The site on UPF0102 protein HKN72_15605, from a Gemmatimonadota bacterium, poses a mixed chemical problem. A helix, strands and loops place hydrophobic side chains beside charged groups and exposed backbone, so a nanobody must cover the greasy surface without stranding polar atoms. All structures and binding effects described here are computational estimates, and none has been tested by experiment.

Target: MSKSPSKPADRTRPDVVPFPPHDLGAWGETTAARRLVSDGWAIVERNLCWGRREIDLVVRRGSLLAFVEVKTRSCAGFGGPEGAVTWKKRREIEAVARAYLARHPGLDLDIRFDVIAIVCDVRRRVLSYVHIEGAWRPDA

Starting nanobody: EVQLVESGGGLVQAGESLRLSCAASGSIAGAMVAGWYRQPPGKQREGVAAIFSFGLNLYAESVKGRFAISKANAKNTVYLQMNSLRPEDTAVYYCKVSINGRRYWGQGTQVTVSS

Numbering is sequential along each chain, and mutations are always in the binder. At the start, binder Met32, Phe52 and Phe54 gather around target Ile111, while binder Tyr37, Lys96, Ser98 and Arg103 face target Asp108 and Asp110. Each mutant is compared with the parent sequence, the best design up to that point.

## Positions 30 and 32

Gly30 to Asp with Met32 to Phe, both in CDR1, is predicted to be strongly deleterious. In the parent, Gly30 grazes target Arg137, and Met32 lies against target Ile111, Phe113, Arg137 and Pro138. The mutant cannot be placed reliably. Either new side chain might crowd the loop.

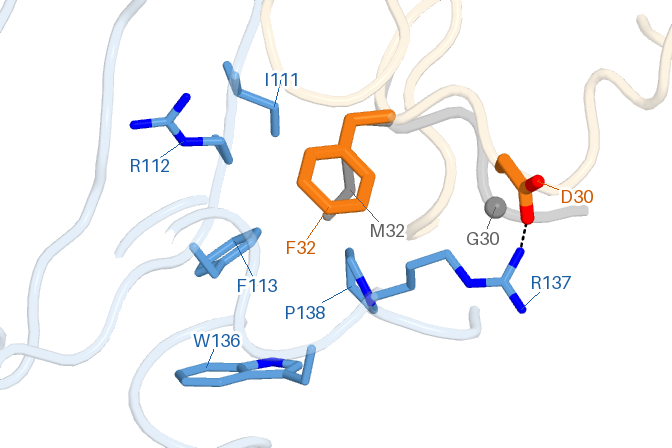
Met32 to Phe and Gly30 to Asp near target Ile111, Arg137 and Pro138, with old side chains gray, new ones orange and target residues blue. In every panel, a dashed line is a polar contact in that particular model; the description keeps to bonds found in a majority of the models.

## Position 58

Leu58 to Gln, in CDR2, is predicted to be beneficial. Leucine only rests against target Pro105. Glutamine keeps that contact and hydrogen bonds to the backbone of target Leu101 and Gly106, probably satisfying polar groups that a hydrocarbon cannot. Binder Lys96 also gains a bond to the target Leu109 backbone. This mutant becomes the parent sequence.

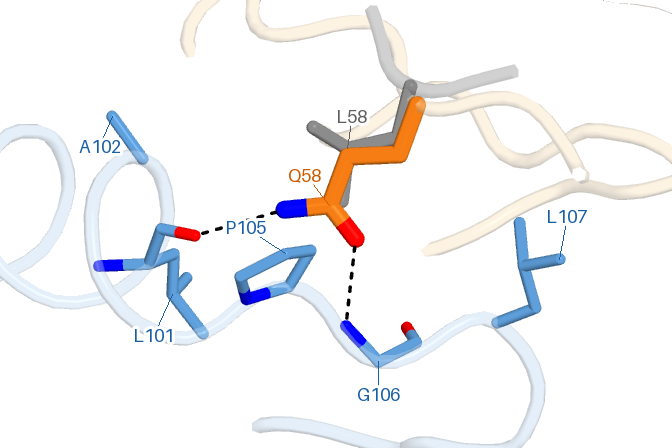
Leu58 to Gln beside target Leu101, Pro105 and Gly106.

## Positions 58 and 99

Combining Gln58 to Leu with Ile99 to Leu is predicted to be deleterious. The backbone bonds just gained disappear, and CDR3 position 99 loses its faint contact with target Arg137. The reversal at 58 is the likely cause, and Gln58 stays.

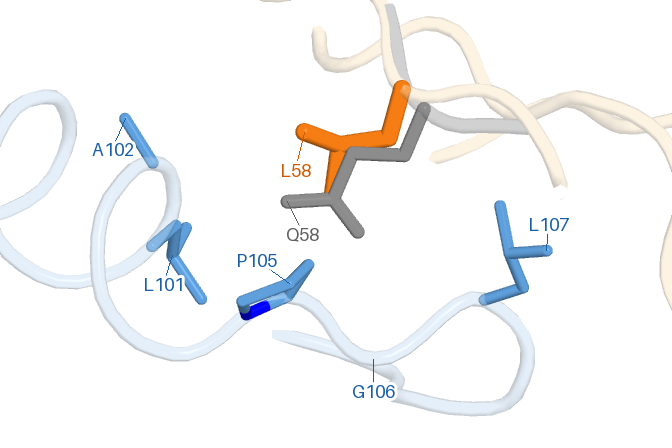
Gln58 to Leu beside target Leu101, Pro105 and Gly106.

## Positions 50 and 103

Ala50 to Asp with Arg103 to Tyr is predicted to be strongly deleterious, and no dependable complex emerges. In the parent, Arg103 of CDR3 forms salt bridges with target Asp108 and Asp110, which tyrosine cannot replace. Aspartate at 50 could also hurt, by putting charge where alanine brushes target Leu107.

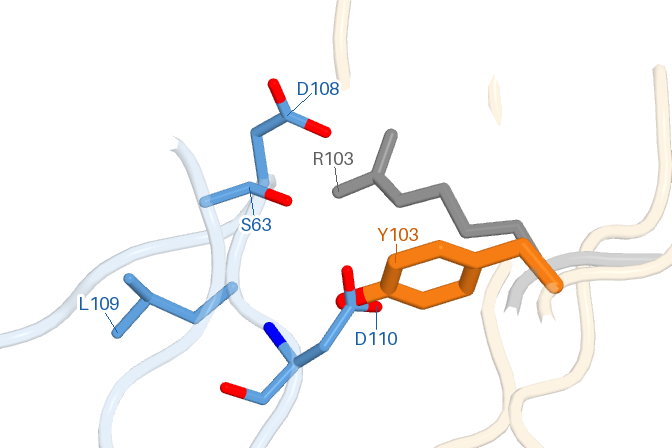
Arg103 to Tyr, overlaid on the parent's pose, near target Asp108 and Asp110.

## Positions 54, 59 and 101

Together, Phe54 to Gln, Tyr59 to Phe and Gly101 to Gln are predicted to be strongly deleterious, leaving the binding mode unresolved. The parent's Phe54 nestles among target Arg98, Leu101, Ile111 and Phe113, whereas binder Tyr59 and Gly101 make only glancing contacts. Losing the ring from this largely nonpolar patch is the obvious suspect, though it is not tested alone.

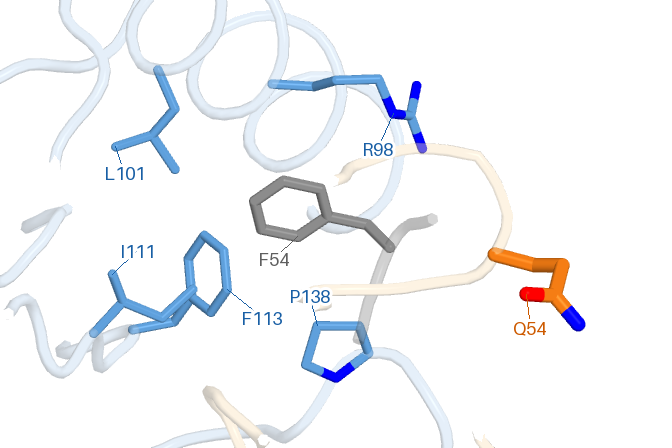
Phe54 to Gln, overlaid on the parent's pose, among target Arg98, Leu101, Ile111 and Phe113.

## Positions 56 and 96

The mutant carrying Leu56 to Tyr and Lys96 to Tyr is predicted to be strongly deleterious. Tyr56 keeps leucine's contacts with target Leu101 and Ala102 and adds Arg98. Tyr96 bonds to the target Leu107 backbone, but lysine's salt bridge with target Asp110 and its bond to Leu109 are gone. The lost charge pairing probably outweighs the extra packing.

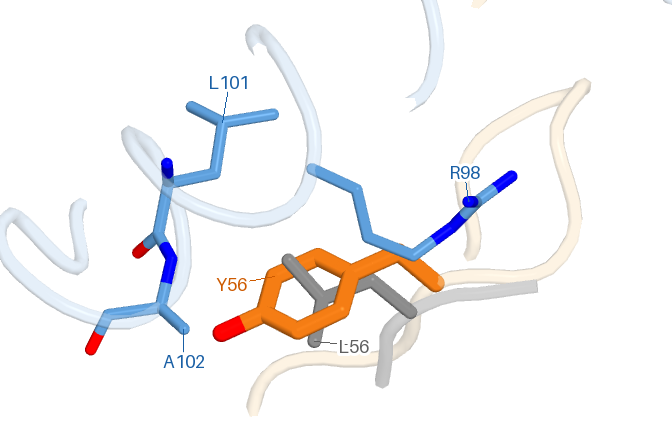
Leu56 to Tyr against target Arg98, Leu101 and Ala102.

## Positions 32, 52 and 58

Met32 to Ile, Phe52 to Tyr and Gln58 to Leu are jointly predicted to be deleterious. Ile32 trades target Arg137 for Pro138, and Tyr52 gives up target Leu101 while bonding to the Leu109 backbone. Leu58 again forfeits glutamine's hydrogen bonds, which may be explanation enough.

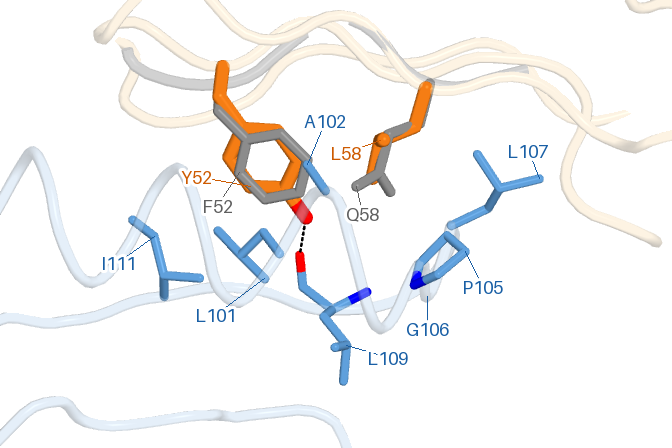
Gln58 to Leu and Phe52 to Tyr near target Leu101, Gly106, Leu109 and Ile111.

## Positions 56 and 58

Leu56 to Ala paired with Gln58 to Glu is predicted to be strongly deleterious. Alanine no longer reaches target Leu101 or Ala102. Glutamate still meets target Pro105 but loses the backbone bonds, plausibly because a carboxylate cannot donate hydrogen to carbonyls. Binder Ser53 and Phe54 also shed contacts.

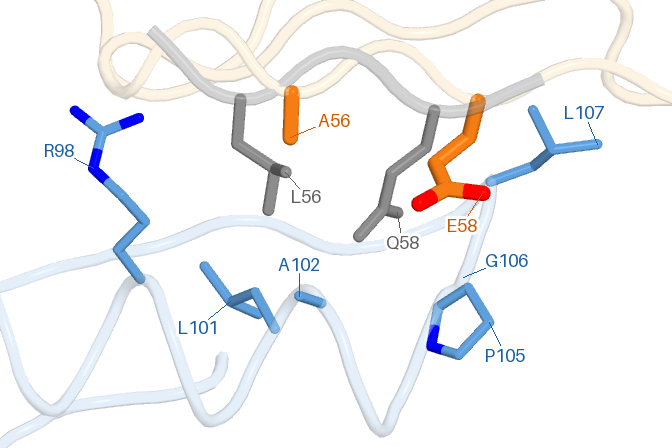
Gln58 to Glu and Leu56 to Ala near target Leu101, Ala102 and Pro105.

## Positions 32, 52 and 57

Met32 to Glu, Phe52 to Tyr and Asn57 to Thr are together predicted to be beneficial. Glu32 keeps methionine's contacts with target Ile111 and Arg137 and adds Pro138. Tyr52 meets target Leu101 and Ile111 as phenylalanine did, and position 57 remains off the target. An acid near Arg137 may help, but the contacts do not single out a cause. All three mutations enter the parent sequence.

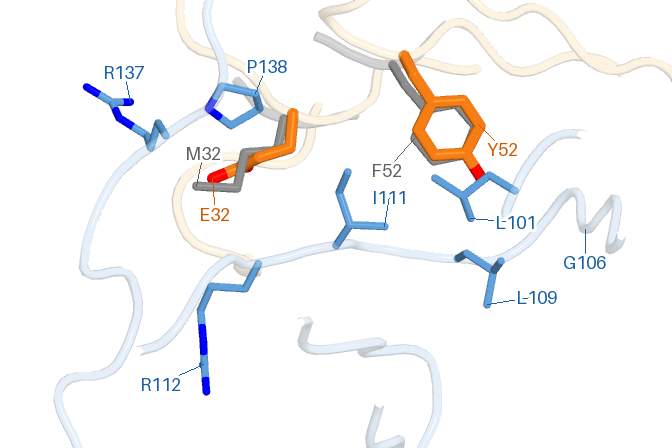
Met32 to Glu and Phe52 to Tyr near target Leu101, Ile111, Arg137 and Pro138.

## Positions 52 and 58

Tyr52 to Arg with Gln58 to Arg is predicted to be strongly deleterious, and the complex is too uncertain to read. Long cationic side chains may fit poorly where a ring covered target Leu101 and Ile111 and a compact amide met the backbone.

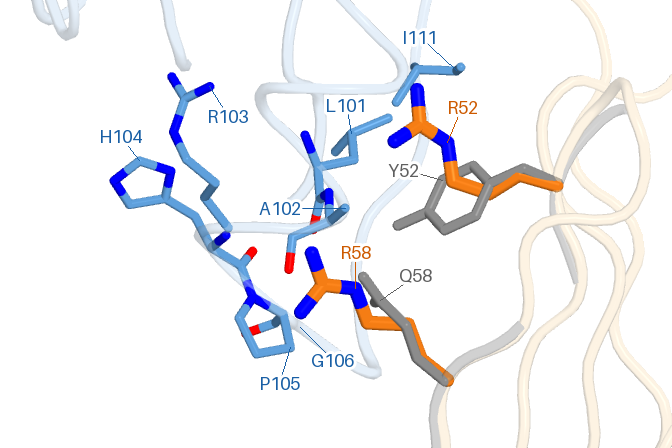
Gln58 to Arg and Tyr52 to Arg, overlaid on the parent's pose, near target Leu101, Pro105 and Ile111.

## Positions 52, 99 and 100

The combination of Tyr52 to Arg, Ile99 to Pro and Asn100 to Gln is predicted to be strongly deleterious. Arg52 bonds to the backbone of target Gly106 and Leu109 but leaves Leu101, while binder Gln58 loses target Pro105 and Gly106. Arginine may be displacing a useful neighbor. Proline could also distort CDR3, where positions 99 and 100 had only marginal contacts.

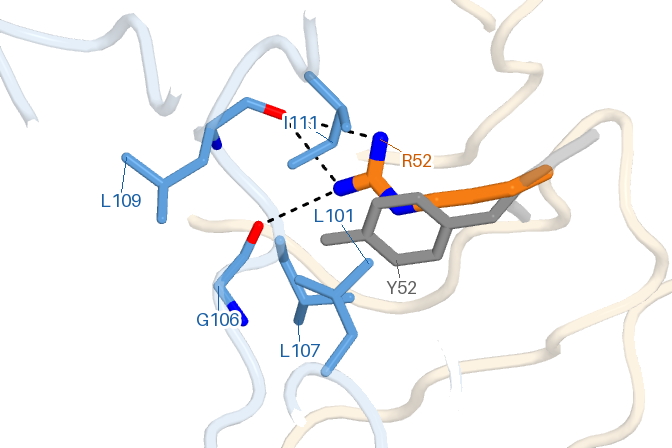
Tyr52 to Arg near target Gly106, Leu109 and Ile111.

## Positions 50, 52 and 103

Ala50 to Pro, Tyr52 to Arg and Arg103 to Tyr, taken together, are predicted to be strongly deleterious, with no credible docking. The mutant removes both the ring over target Ile111 and the arginine facing the target aspartates, and proline may disturb the binder's strand. Any of these could be responsible.

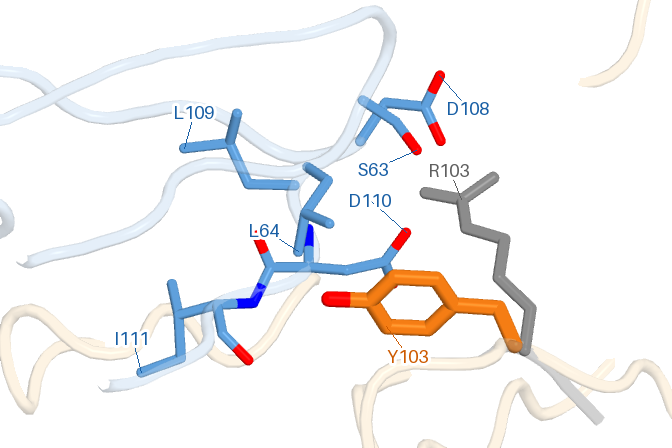
Arg103 to Tyr, overlaid on the parent's pose, near target Asp108 and Asp110.

## Positions 33, 59 and 103

Introducing Val33 to Ser, Tyr59 to Met and Arg103 to Phe is predicted to be strongly deleterious, and the placement is again unreliable. The parent's Val33 touches target Asp110, and Tyr59 skims target Leu107. Every mutant with a ring at 103 fares badly, which suggests that arginine's salt bridges matter, although other mutations always accompany the change.

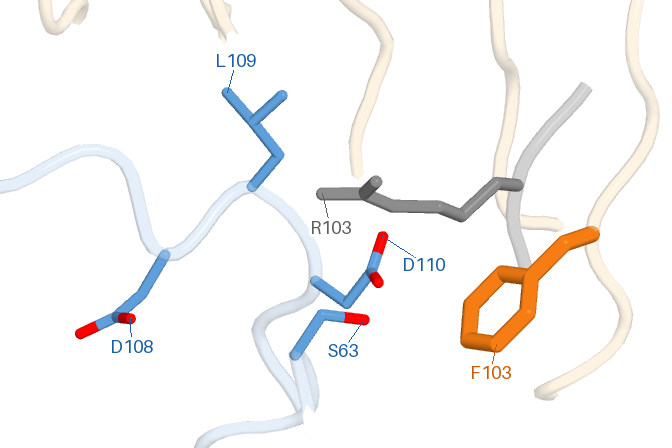
Arg103 to Phe near target Asp108 and Asp110.

## Positions 33 and 99

Val33 to Ala with Ile99 to Leu is predicted to be beneficial. Alanine retreats from target Asp110, and Leu99 makes no lasting contact. Nearby, the binder Gly30 backbone gains hydrogen bonds to target Arg137 and Asp139, and binder Glu32 now meets target Asp110, although CDR2 loses some packing on the target helix. The smaller residue at 33 may let CDR1 settle differently. Both mutations are carried forward.

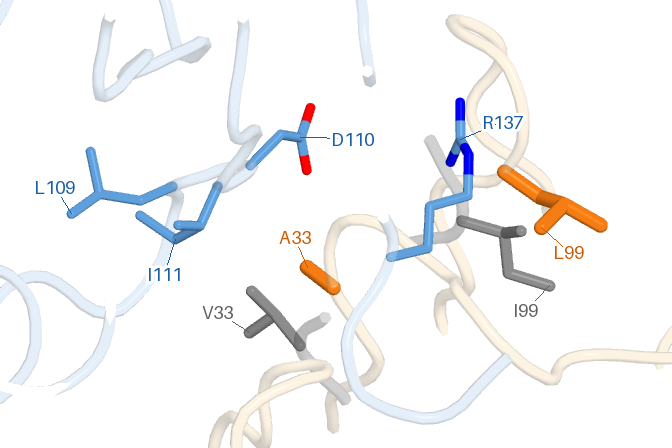
Val33 to Ala and Ile99 to Leu near target Leu109, Asp110 and Arg137.

## Position 30

Gly30 to Leu is predicted to be strongly deleterious. The backbone bonds to target Arg137 and Asp139 fade to passing contacts, and binder Glu32 loses its packing and backbone pairing with target Ile111. Glycine's small size or conformational freedom appears to allow this close approach, so it stays.

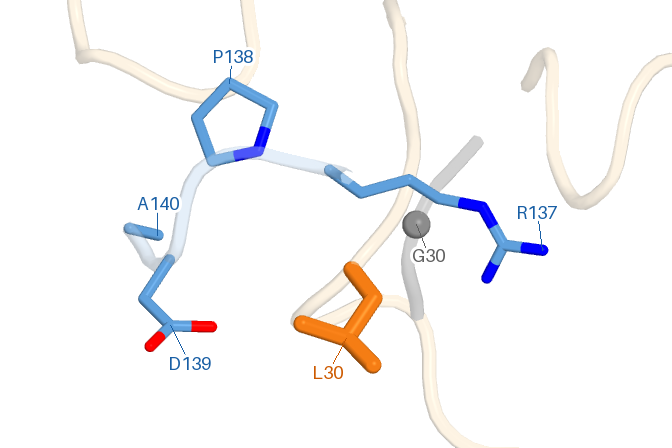
Gly30 to Leu beside target Arg137, Pro138 and Asp139.

## What the site asks of a binder

The best design carries Met32 to Glu, Val33 to Ala, Phe52 to Tyr, Asn57 to Thr, Leu58 to Gln and Ile99 to Leu. It is predicted to be a large improvement on the start, with a confidently modeled interface.

Final nanobody: EVQLVESGGGLVQAGESLRLSCAASGSIAGAEAAGWYRQPPGKQREGVAAIYSFGLTQYAESVKGRFAISKANAKNTVYLQMNSLRPEDTAVYYCKVSLNGRRYWGQGTQVTVSS

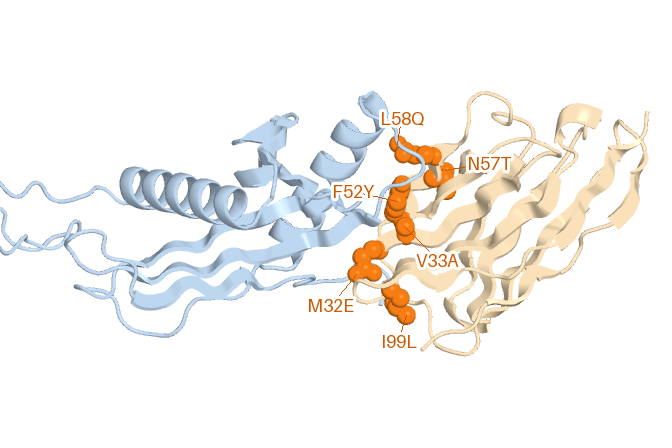
The final complex, with the target pale blue, the binder pale orange and side chains that differ from the start as orange spheres.

The predictions favor a hydrophobic center, with binder Tyr52 and Phe54 over target Ile111, Phe54 also reaching target Phe113, and binder Leu56 against target Leu101. Around it they favor complementary charge: binder Lys96 and Arg103 at the target's Asp108 and Asp110 patch, supported by binder Tyr37 and Ser98. In the final model, binder Glu32 also pairs with target Arg137, and binder Lys71 with target Asp139.

The clearest single-residue preferences are a neutral amide at binder position 58, for the target backbone, and glycine at 30. On the less certain evidence of combined mutations, the predictions favor alanine at 33 and disfavor arginine at 52, glutamate or arginine at 58, loss of hydrophobic bulk at 54 or 56, and rings in place of the positive charges at 96 and 103.